The starting design is an antibody Fv, with a heavy chain (HC) and a light chain (LC), modelled against a DUF2188 domain-containing protein from a Deltaproteobacteria bacterium. Every structure and every effect on binding described here comes from prediction, with no laboratory measurement behind it.

Target sequence: MPEIKARIFEGHKFMWDGKEYPDQEQALKALKAYQEQNFEAKLVEEEGIFHIYTRRLVKEVVVEGKS

Starting design: VH: QVQLPESGPRLVKPSETLSLTCSVSGESINLEDLYWTWIRQHPGKGLEWIGNIYHNGRTDYSPSLKTRLTISIDTSKNQFYLRLNSATAADTAVYYCARGVGSFSSSSVIYFGMDVWGQGTTVTVSS VL: DIVMTQSPLSLPVTPGEPASISCRSSQSYLKGGRKMLPDWYLQKPGQSPQLLIYLTLLRASGVPDRFSGSGSGTYFTLKISRVEAEDVGVYYCMQNNQLPFTFGQGTKVEIK

The predicted pose of the binder on its target:
Amino acid sequence: MPEIKARIFEGHKFMWDGKEYPDQEQALKALKAYQEQNFEAKLVEEEGIFHIYTRRLVKEVVVEGKS
Amino acid sequence: QVQLPESGPRLVKPSETLSLTCSVSGESINLEDLYWTWIRQHPGKGLEWIGNIYHNGRTDYSPSLKTRLTISIDTSKNQFYLRLNSATAADTAVYYCARGVGSFSSSSVIYFGMDVWGQGTTVTVSS
Amino acid sequence: DIVMTQSPLSLPVTPGEPASISCRSSQSYLKGGRKMLPDWYLQKPGQSPQLLIYLTLLRASGVPDRFSGSGSGTYFTLKISRVEAEDVGVYYCMQNNQLPFTFGQGTKVEIK
Repeated sequence: MPEIKARIFEGHKFMWDGKEYPDQEQALKALKAYQEQNFEAKLVEEEGIFHIYTRRLVKEVVVEGKS
Repeated sequence: QVQLPESGPRLVKPSETLSLTCSVSGESINLEDLYWTWIRQHPGKGLEWIGNIYHNGRTDYSPSLKTRLTISIDTSKNQFYLRLNSATAADTAVYYCARGVGSFSSSSVIYFGMDVWGQGTTVTVSS
Repeated sequence: DIVMTQSPLSLPVTPGEPASISCRSSQSYLKGGRKMLPDWYLQKPGQSPQLLIYLTLLRASGVPDRFSGSGSGTYFTLKISRVEAEDVGVYYCMQNNQLPFTFGQGTKVEIK
């Protein structure tokens, strides 16, 4: 079973996706894929290894044209 | 919704200290994954990073300002501050506070950009 | 300090057409072998800057999908697939991978 790890970002709980990414480029590609699937995702690096922590977005009103 | 209004004197005399406050509302300033930033923009020019402060009071300063610069934080007031000593006309600018999210580990920092900005406050250094 | 150089500095655009802005860094590698991953910001007239793209590739919350970032090494690009009137303003690339943080000079985008 993969380990279950969590971190707090912006006061919200993010769950580790269970993968270790040795390549920055692959980690970024995965991060972008999570964003496209309605997840928030955060990149963490320790000792040259990347981890991605995710949180599923709950659909709420998005104010278009503001940002 | 997180908001970051800047406040402080709009006119500063040469040789005096430029002092600004960023008041944070909508979230606690005392979160480990956030960093708090001052940025300025001279008239008709681009953006210049001044420095960062973190929830634990650690700071990063622009080398060009470091000898005159103090950034401080008061978590009980949910505020952070800019102090720039010995002001000159070259310090005339719009000053912004901003916040960003980062991932901080013992060996690495990754910054995810500055996603919330104040409205900016104009400071003029003049006799 | 890492110098970020933008091109062009002025970009007149026609609504409905694509636009592209480039950013070149003075270094491709950082301490520890890490690669450059700049952000992009937009400052609309009379407004504060706003984050568009971070880590070279990721859109910030609320940013329309007509904005995209790409690049590697020393060369990075922001693209707008179909320019809209509200896209006018000054665009900045910025590196935050190594202290001090440094911005490009800005690219002014305006309607022809």

Residues are numbered sequentially along each chain, not by an antibody scheme. The HC CDR3 loop lies along the target strand running from Lys42 to Glu46 and also reaches target Phe9 and Glu10, the latter forming a salt bridge with HC Arg99. The LC CDR1 and CDR2 loops rest on the target's helical surface, from Gln24 to Gln35. Each new design is compared with the working design, the best so far, which is initially the starting Fv.

Relative to that reference, the design with HC Leu34→Asn and HC Val101→Tyr is predicted to bind far worse. Asn34 gives up a marginal contact with target Glu10, while Tyr101 packs against Glu10 as valine does. The salt bridge from HC Arg99 disappears, as does the packing of HC Asp33 and Ser103 on target Phe9. The bulky ring may disturb this corner, although either mutation could be responsible.

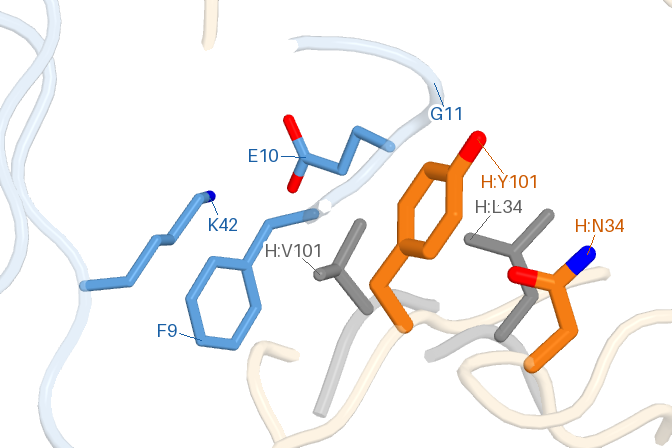
HC Val101→Tyr and Leu34→Asn near target Phe9, Glu10, Gly11 and Lys42, with old side chains gray, new ones orange and target residues blue. In every panel, a dashed line is a polar contact in that particular model; only those that persist from model to model count as bonds in the text.

The computed effect of HC Arg99→Gln with HC Phe104→Ser is highly unfavorable for binding. The model cannot place this binder with confidence, so its contacts are unknown. In the working design, Phe104 only grazes target Arg7, whereas Arg99 pairs with target Glu10. Neutral glutamine cannot form that salt bridge, which makes it the likelier cause.

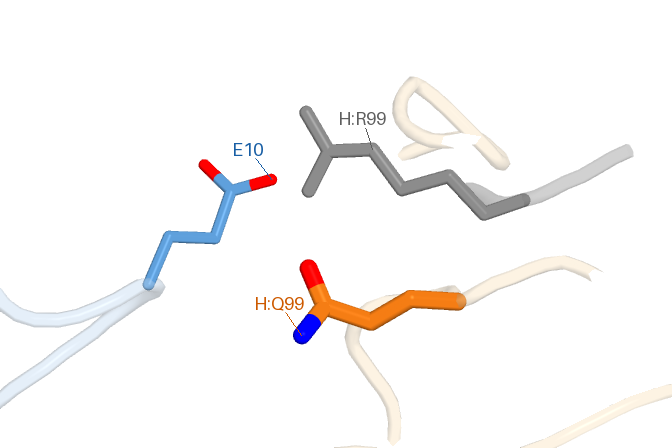
HC Arg99→Gln beside target Glu10.

The design combining HC Val101→Thr, Phe104→Met and Ser105→Asp is expected to bind the target far worse. Thr101 gains a hydrogen bond to target Glu10, but Met104 and Asp105 make no lasting contact. Ser105 ordinarily bonds to the backbone of target Glu45 and packs on Glu46, so an aspartate here may be repelled. HC Ser103 also loses its hold on target Phe9, Leu43 and Val44.

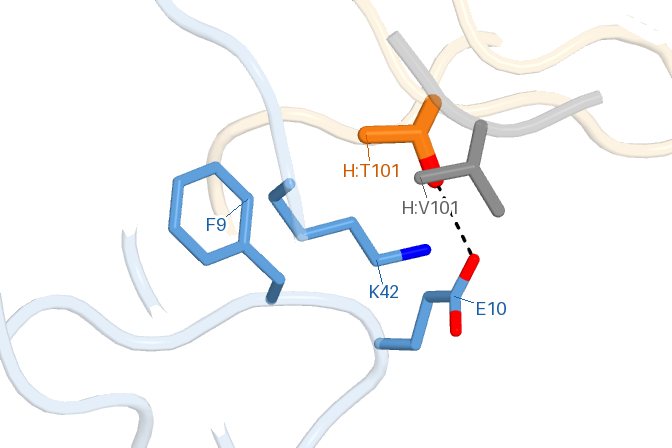
HC Val101→Thr with target Phe9, Glu10 and Lys42.

Bearing HC Ser107→Thr and HC Phe112→Tyr, the binder is predicted to bind more strongly, and this becomes the working design. Thr107 keeps the hydrogen bond to the backbone of target Glu47 and adds packing, plausibly through its extra methyl group. Tyr112 still lies against target Lys42 but exchanges packing on Leu43 for a hydrogen bond to its backbone. HC residues 104 to 106 gain bonds to target Arg7 and Glu46, although HC Ser103 leaves target Phe9 and LC Arg34 loses its salt bridge to target Glu45.

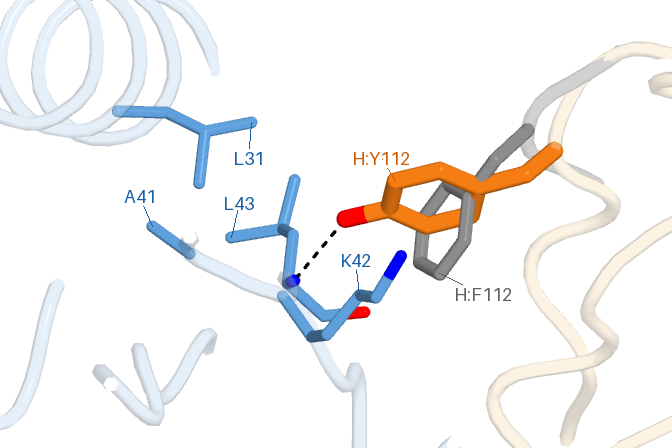
HC Phe112→Tyr with target Leu31, Ala41, Lys42 and Leu43.

The design with HC Glu32→Arg, LC Leu58→Met and LC Arg59→Leu shows better predicted binding, and all three mutations are carried forward. HC position 32 has no stable target contact before or after. Met58 covers the same target residues as leucine: Leu31, Lys32 and Gln35. Leu59 preserves a main-chain hydrogen bond to target Gln35 while removing a positive charge near target Lys32, which probably relieves repulsion. LC Leu57 now packs and bonds against that lysine, and HC Asp33 forms a salt bridge with target Arg7.

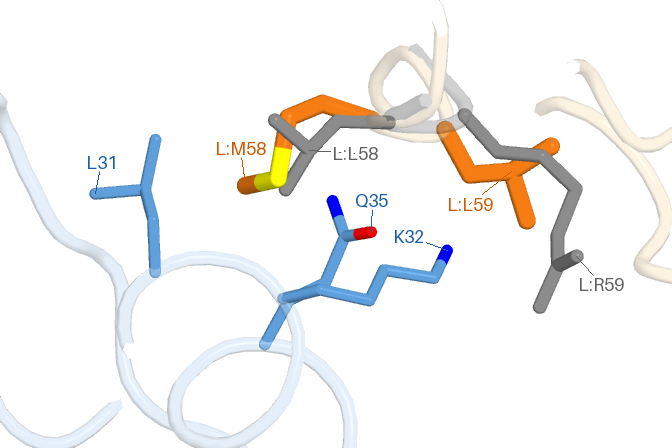
LC Leu58→Met and Arg59→Leu with target Leu31, Lys32 and Gln35.

Against the working design, HC Ser108→Gly is about equivalent in predicted binding and is not retained. Serine hydrogen-bonds to both the backbone and side chain of target Glu45, while glycine makes no steady contact. These bonds seem to contribute little, perhaps because water can replace them.

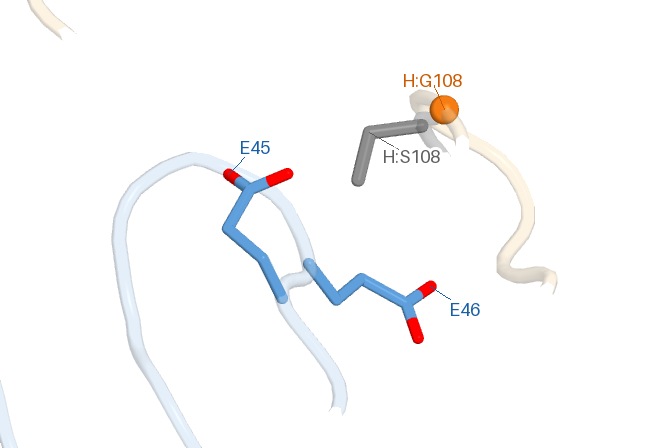
HC Ser108→Gly beside target Glu45 and Glu46.

Together, HC Ser105→Trp, HC Tyr112→Trp and LC Arg34→Tyr have a strongly unfavorable effect on modelled binding. Trp105 abandons target Glu45 and Glu46 for Arg7. Trp112 keeps the bond to the target Leu43 backbone and packs more widely, on Phe9, Lys42 and Leu43, while LC Tyr34 engages target Glu45 and Phe50. However, HC Ser103 loses its own bond to that backbone. The added bulk may pull the loop from the strand, at a cost the new packing cannot repay.

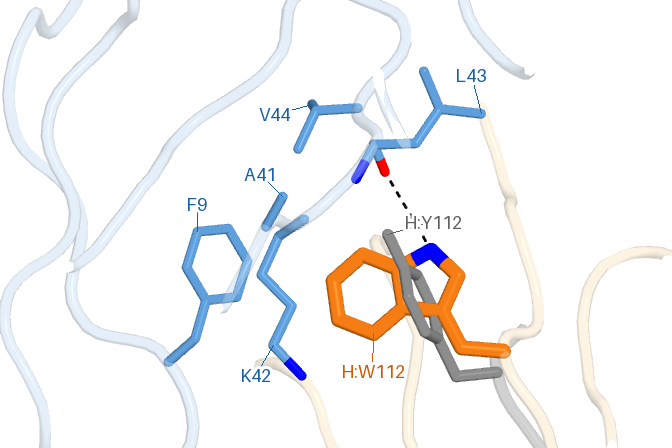
HC Tyr112→Trp with target Phe9, Ala41, Lys42, Leu43 and Val44.

The design with LC Met58→Leu and LC Leu59→Arg is expected to bind the target less well. Position 58 keeps the same partners, but Arg59 again sits close to the like charge of target Lys32, and LC Leu57 no longer packs on that lysine. Because HC Arg32 stays in place, this reversion shows that the LC pair matters in its own right, without separating its two members.

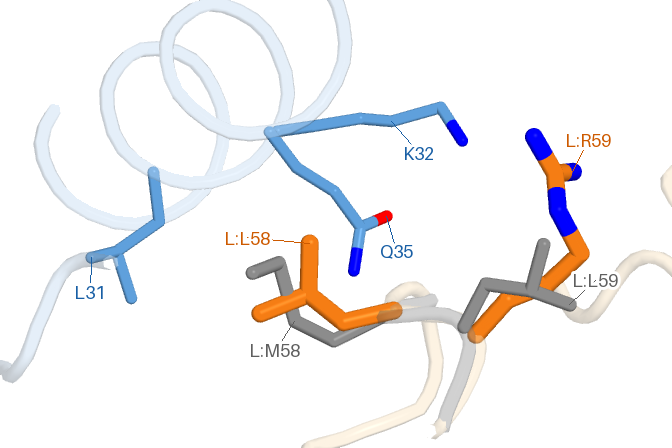
LC Met58→Leu and Leu59→Arg with target Leu31, Lys32 and Gln35.

Bearing HC Tyr112→His alone, the binder is predicted to bind more strongly, and the mutation joins the working design. Histidine keeps the packing on target Lys42 and the bond to the Leu43 backbone, and it also packs on Leu43. HC Ser103 settles against target Phe9 and Val44, while HC Asp33 trades target Arg7 for the Glu10 backbone. A compact polar ring may combine the packing of phenylalanine with the bonding of tyrosine, without the bulk of tryptophan.

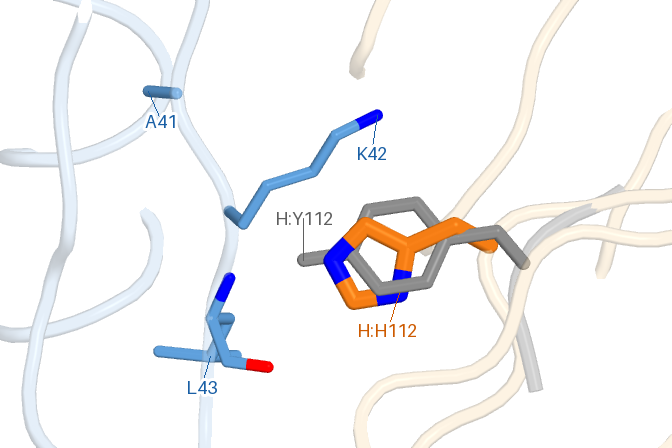
HC Tyr112→His with target Ala41, Lys42 and Leu43.

The design with HC Ser106→Asn and LC Leu55→Gln shows poorer predicted binding and is set aside. Asn106 only brushes target Glu46, losing the hydrogen bond that serine makes. LC position 55 remains at the margin of target Leu28, Leu31 and Leu43, a hydrophobic patch that may suit a polar amide poorly.

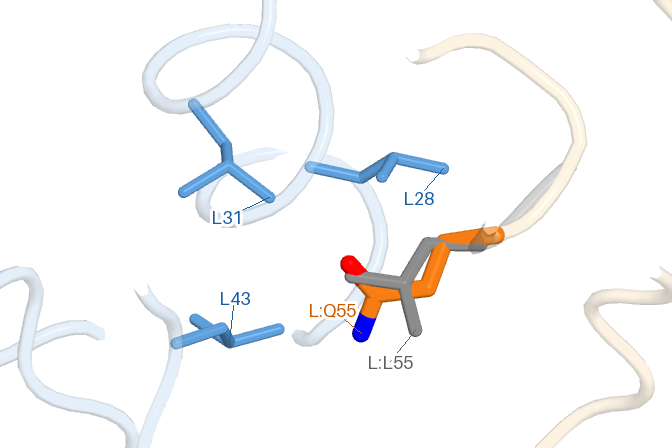
LC Leu55→Gln near target Leu28, Leu31 and Leu43.

Compared with the working design, HC Asp33→Arg with HC Thr107→Ser is worse in computed binding. Arg33 still packs on target Phe9, but its hydrogen bond moves from the backbone of Glu10 to that of Ile8. HC Arg99 loses its salt bridge and HC Phe104 its bond to target Arg7, possibly because the long cationic side chain unsettles this region. Ser107 also gives up threonine's bond and packing at target Glu47.

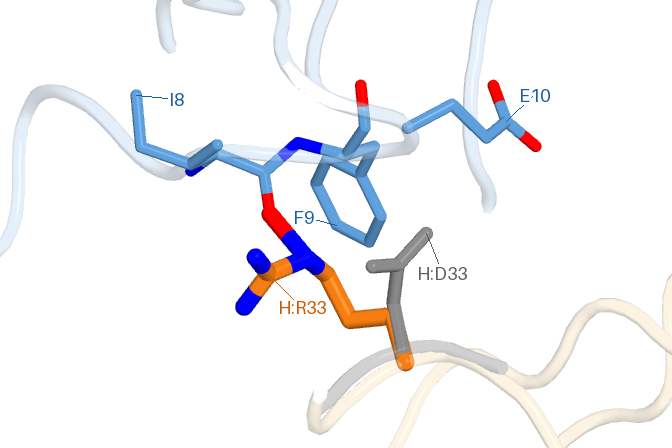
HC Asp33→Arg with target Ile8, Phe9 and Glu10.

The combined effect of HC Phe104→Gln, HC Ser106→Thr and LC Leu59→Asp is roughly neutral for predicted binding, so none is adopted. Positions 104 and 59 keep their main-chain bonds to target Arg7 and Gln35, respectively. Thr106 adds packing and a main-chain bond at target Glu46, and Asp59 forms a salt bridge with target Lys32. These gains may be offset by LC Arg34 parting from target Glu45 and the acidic HC Glu27 approaching target Glu10.

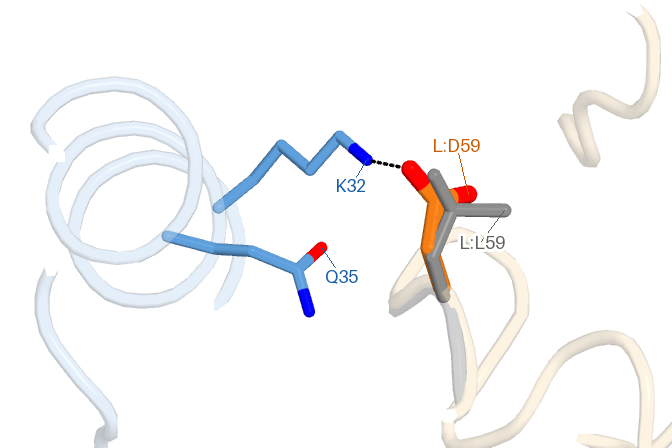
LC Leu59→Asp beside target Lys32 and Gln35.

The design with LC Lys35→Tyr and LC Leu37→Val is expected to bind about as well as the working design, which stands. Position 35 bonds to target Gln24 through its main chain, which tyrosine supplies equally well. The shorter Val37 hardly reaches target Leu28, suggesting that leucine's packing there is of modest value.

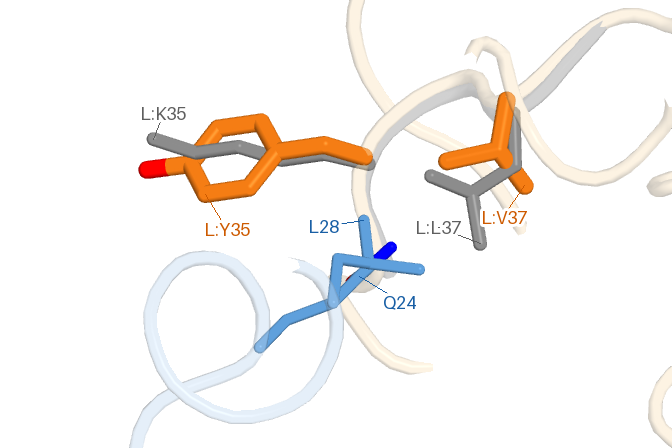
LC Lys35→Tyr and Leu37→Val with target Gln24 and Leu28.

Bearing HC Ser103→Phe and LC Leu57→Phe, the binder is predicted to bind less strongly. Phe103 packs on target Phe9, Lys42 and Val44 but lacks serine's hydrogen bond to the Leu43 backbone. LC Phe57 keeps its main-chain bond to target Lys32 yet no longer packs against it. Each ring thus forfeits a contact, and either loss could explain the decline.

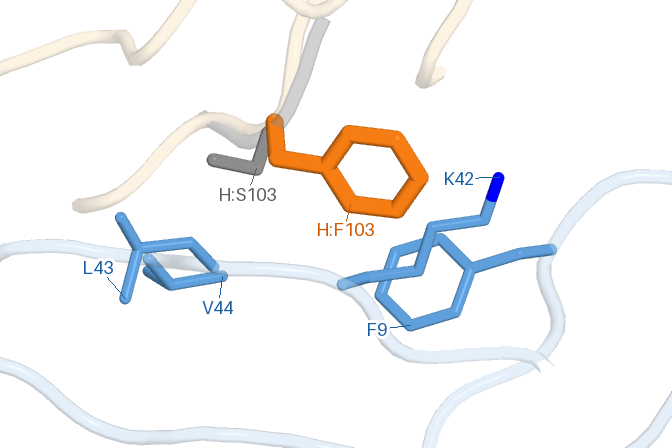
HC Ser103→Phe with target Phe9, Lys42, Leu43 and Val44.

The design with HC Val101→Ile, Ser103→Gly and Ile110→Leu shows poorer predicted binding. Ile101 shifts from target Glu10 to Phe9 and Lys42, while Leu110 preserves the packing on target Leu43, Val44, Glu45 and Phe50. Gly103 makes no lasting contact, and HC Phe104 and Ser105 lose their bonds to the target. As with phenylalanine at 103, the bond to target Leu43 is gone, suggesting that serine helps to anchor the loop.

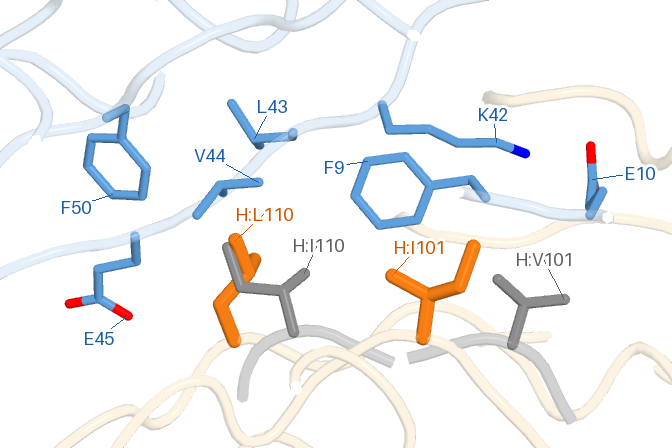
HC Ile110→Leu and Val101→Ile with target Phe9, Glu10, Lys42 to Glu45 and Phe50.

The best design overall carries HC Glu32→Arg, Ser107→Thr and Phe112→His together with LC Leu58→Met and Arg59→Leu. It is predicted to bind far better than the starting Fv, and its interface is modelled with confidence.

Final design: VH: QVQLPESGPRLVKPSETLSLTCSVSGESINLRDLYWTWIRQHPGKGLEWIGNIYHNGRTDYSPSLKTRLTISIDTSKNQFYLRLNSATAADTAVYYCARGVGSFSSTSVIYHGMDVWGQGTTVTVSS VL: DIVMTQSPLSLPVTPGEPASISCRSSQSYLKGGRKMLPDWYLQKPGQSPQLLIYLTLMLASGVPDRFSGSGSGTYFTLKISRVEAEDVGVYYCMQNNQLPFTFGQGTKVEIK

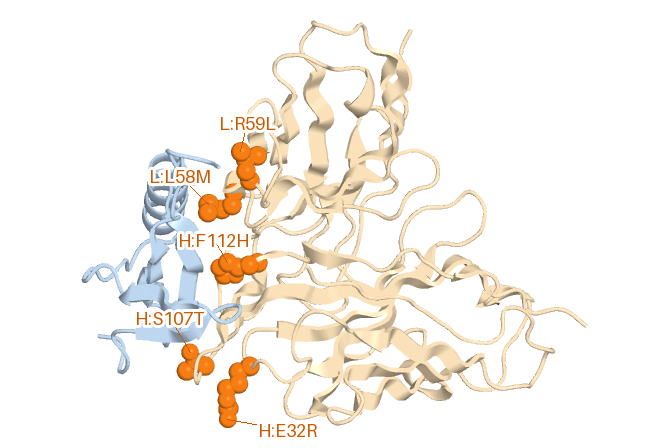
The final complex, with the target pale blue, the binder pale orange and side chains that differ from the start as orange spheres.

The predictions favor an HC CDR3 that follows the target strand closely. The clearest preference is for a compact, hydrogen-bonding ring at HC 112, where histidine meets target Lys42 and Leu43. Evidence from combined mutations also favors small hydroxyl side chains at HC 103, 105, 106 and 107, facing target Leu43 through Glu47, with aliphatic packing at HC 110. Around target Phe9 and Glu10, it supports keeping HC Arg99, Asp33 and Val101. On the helix, the preferred pair is LC Met58 with Leu59, and LC Leu57 is best left packing on target Lys32. HC 108 and LC 35 and 37 appear more tolerant.

The models argue against a positive charge beside target Lys32, an acid at HC 105 near target Glu45 and Glu46, and bulky rings at HC 101, 103 or 105. Above all, added contacts are not predicted to pay when they displace the salt bridge to target Glu10 or the hydrogen bonds along the target strand's backbone.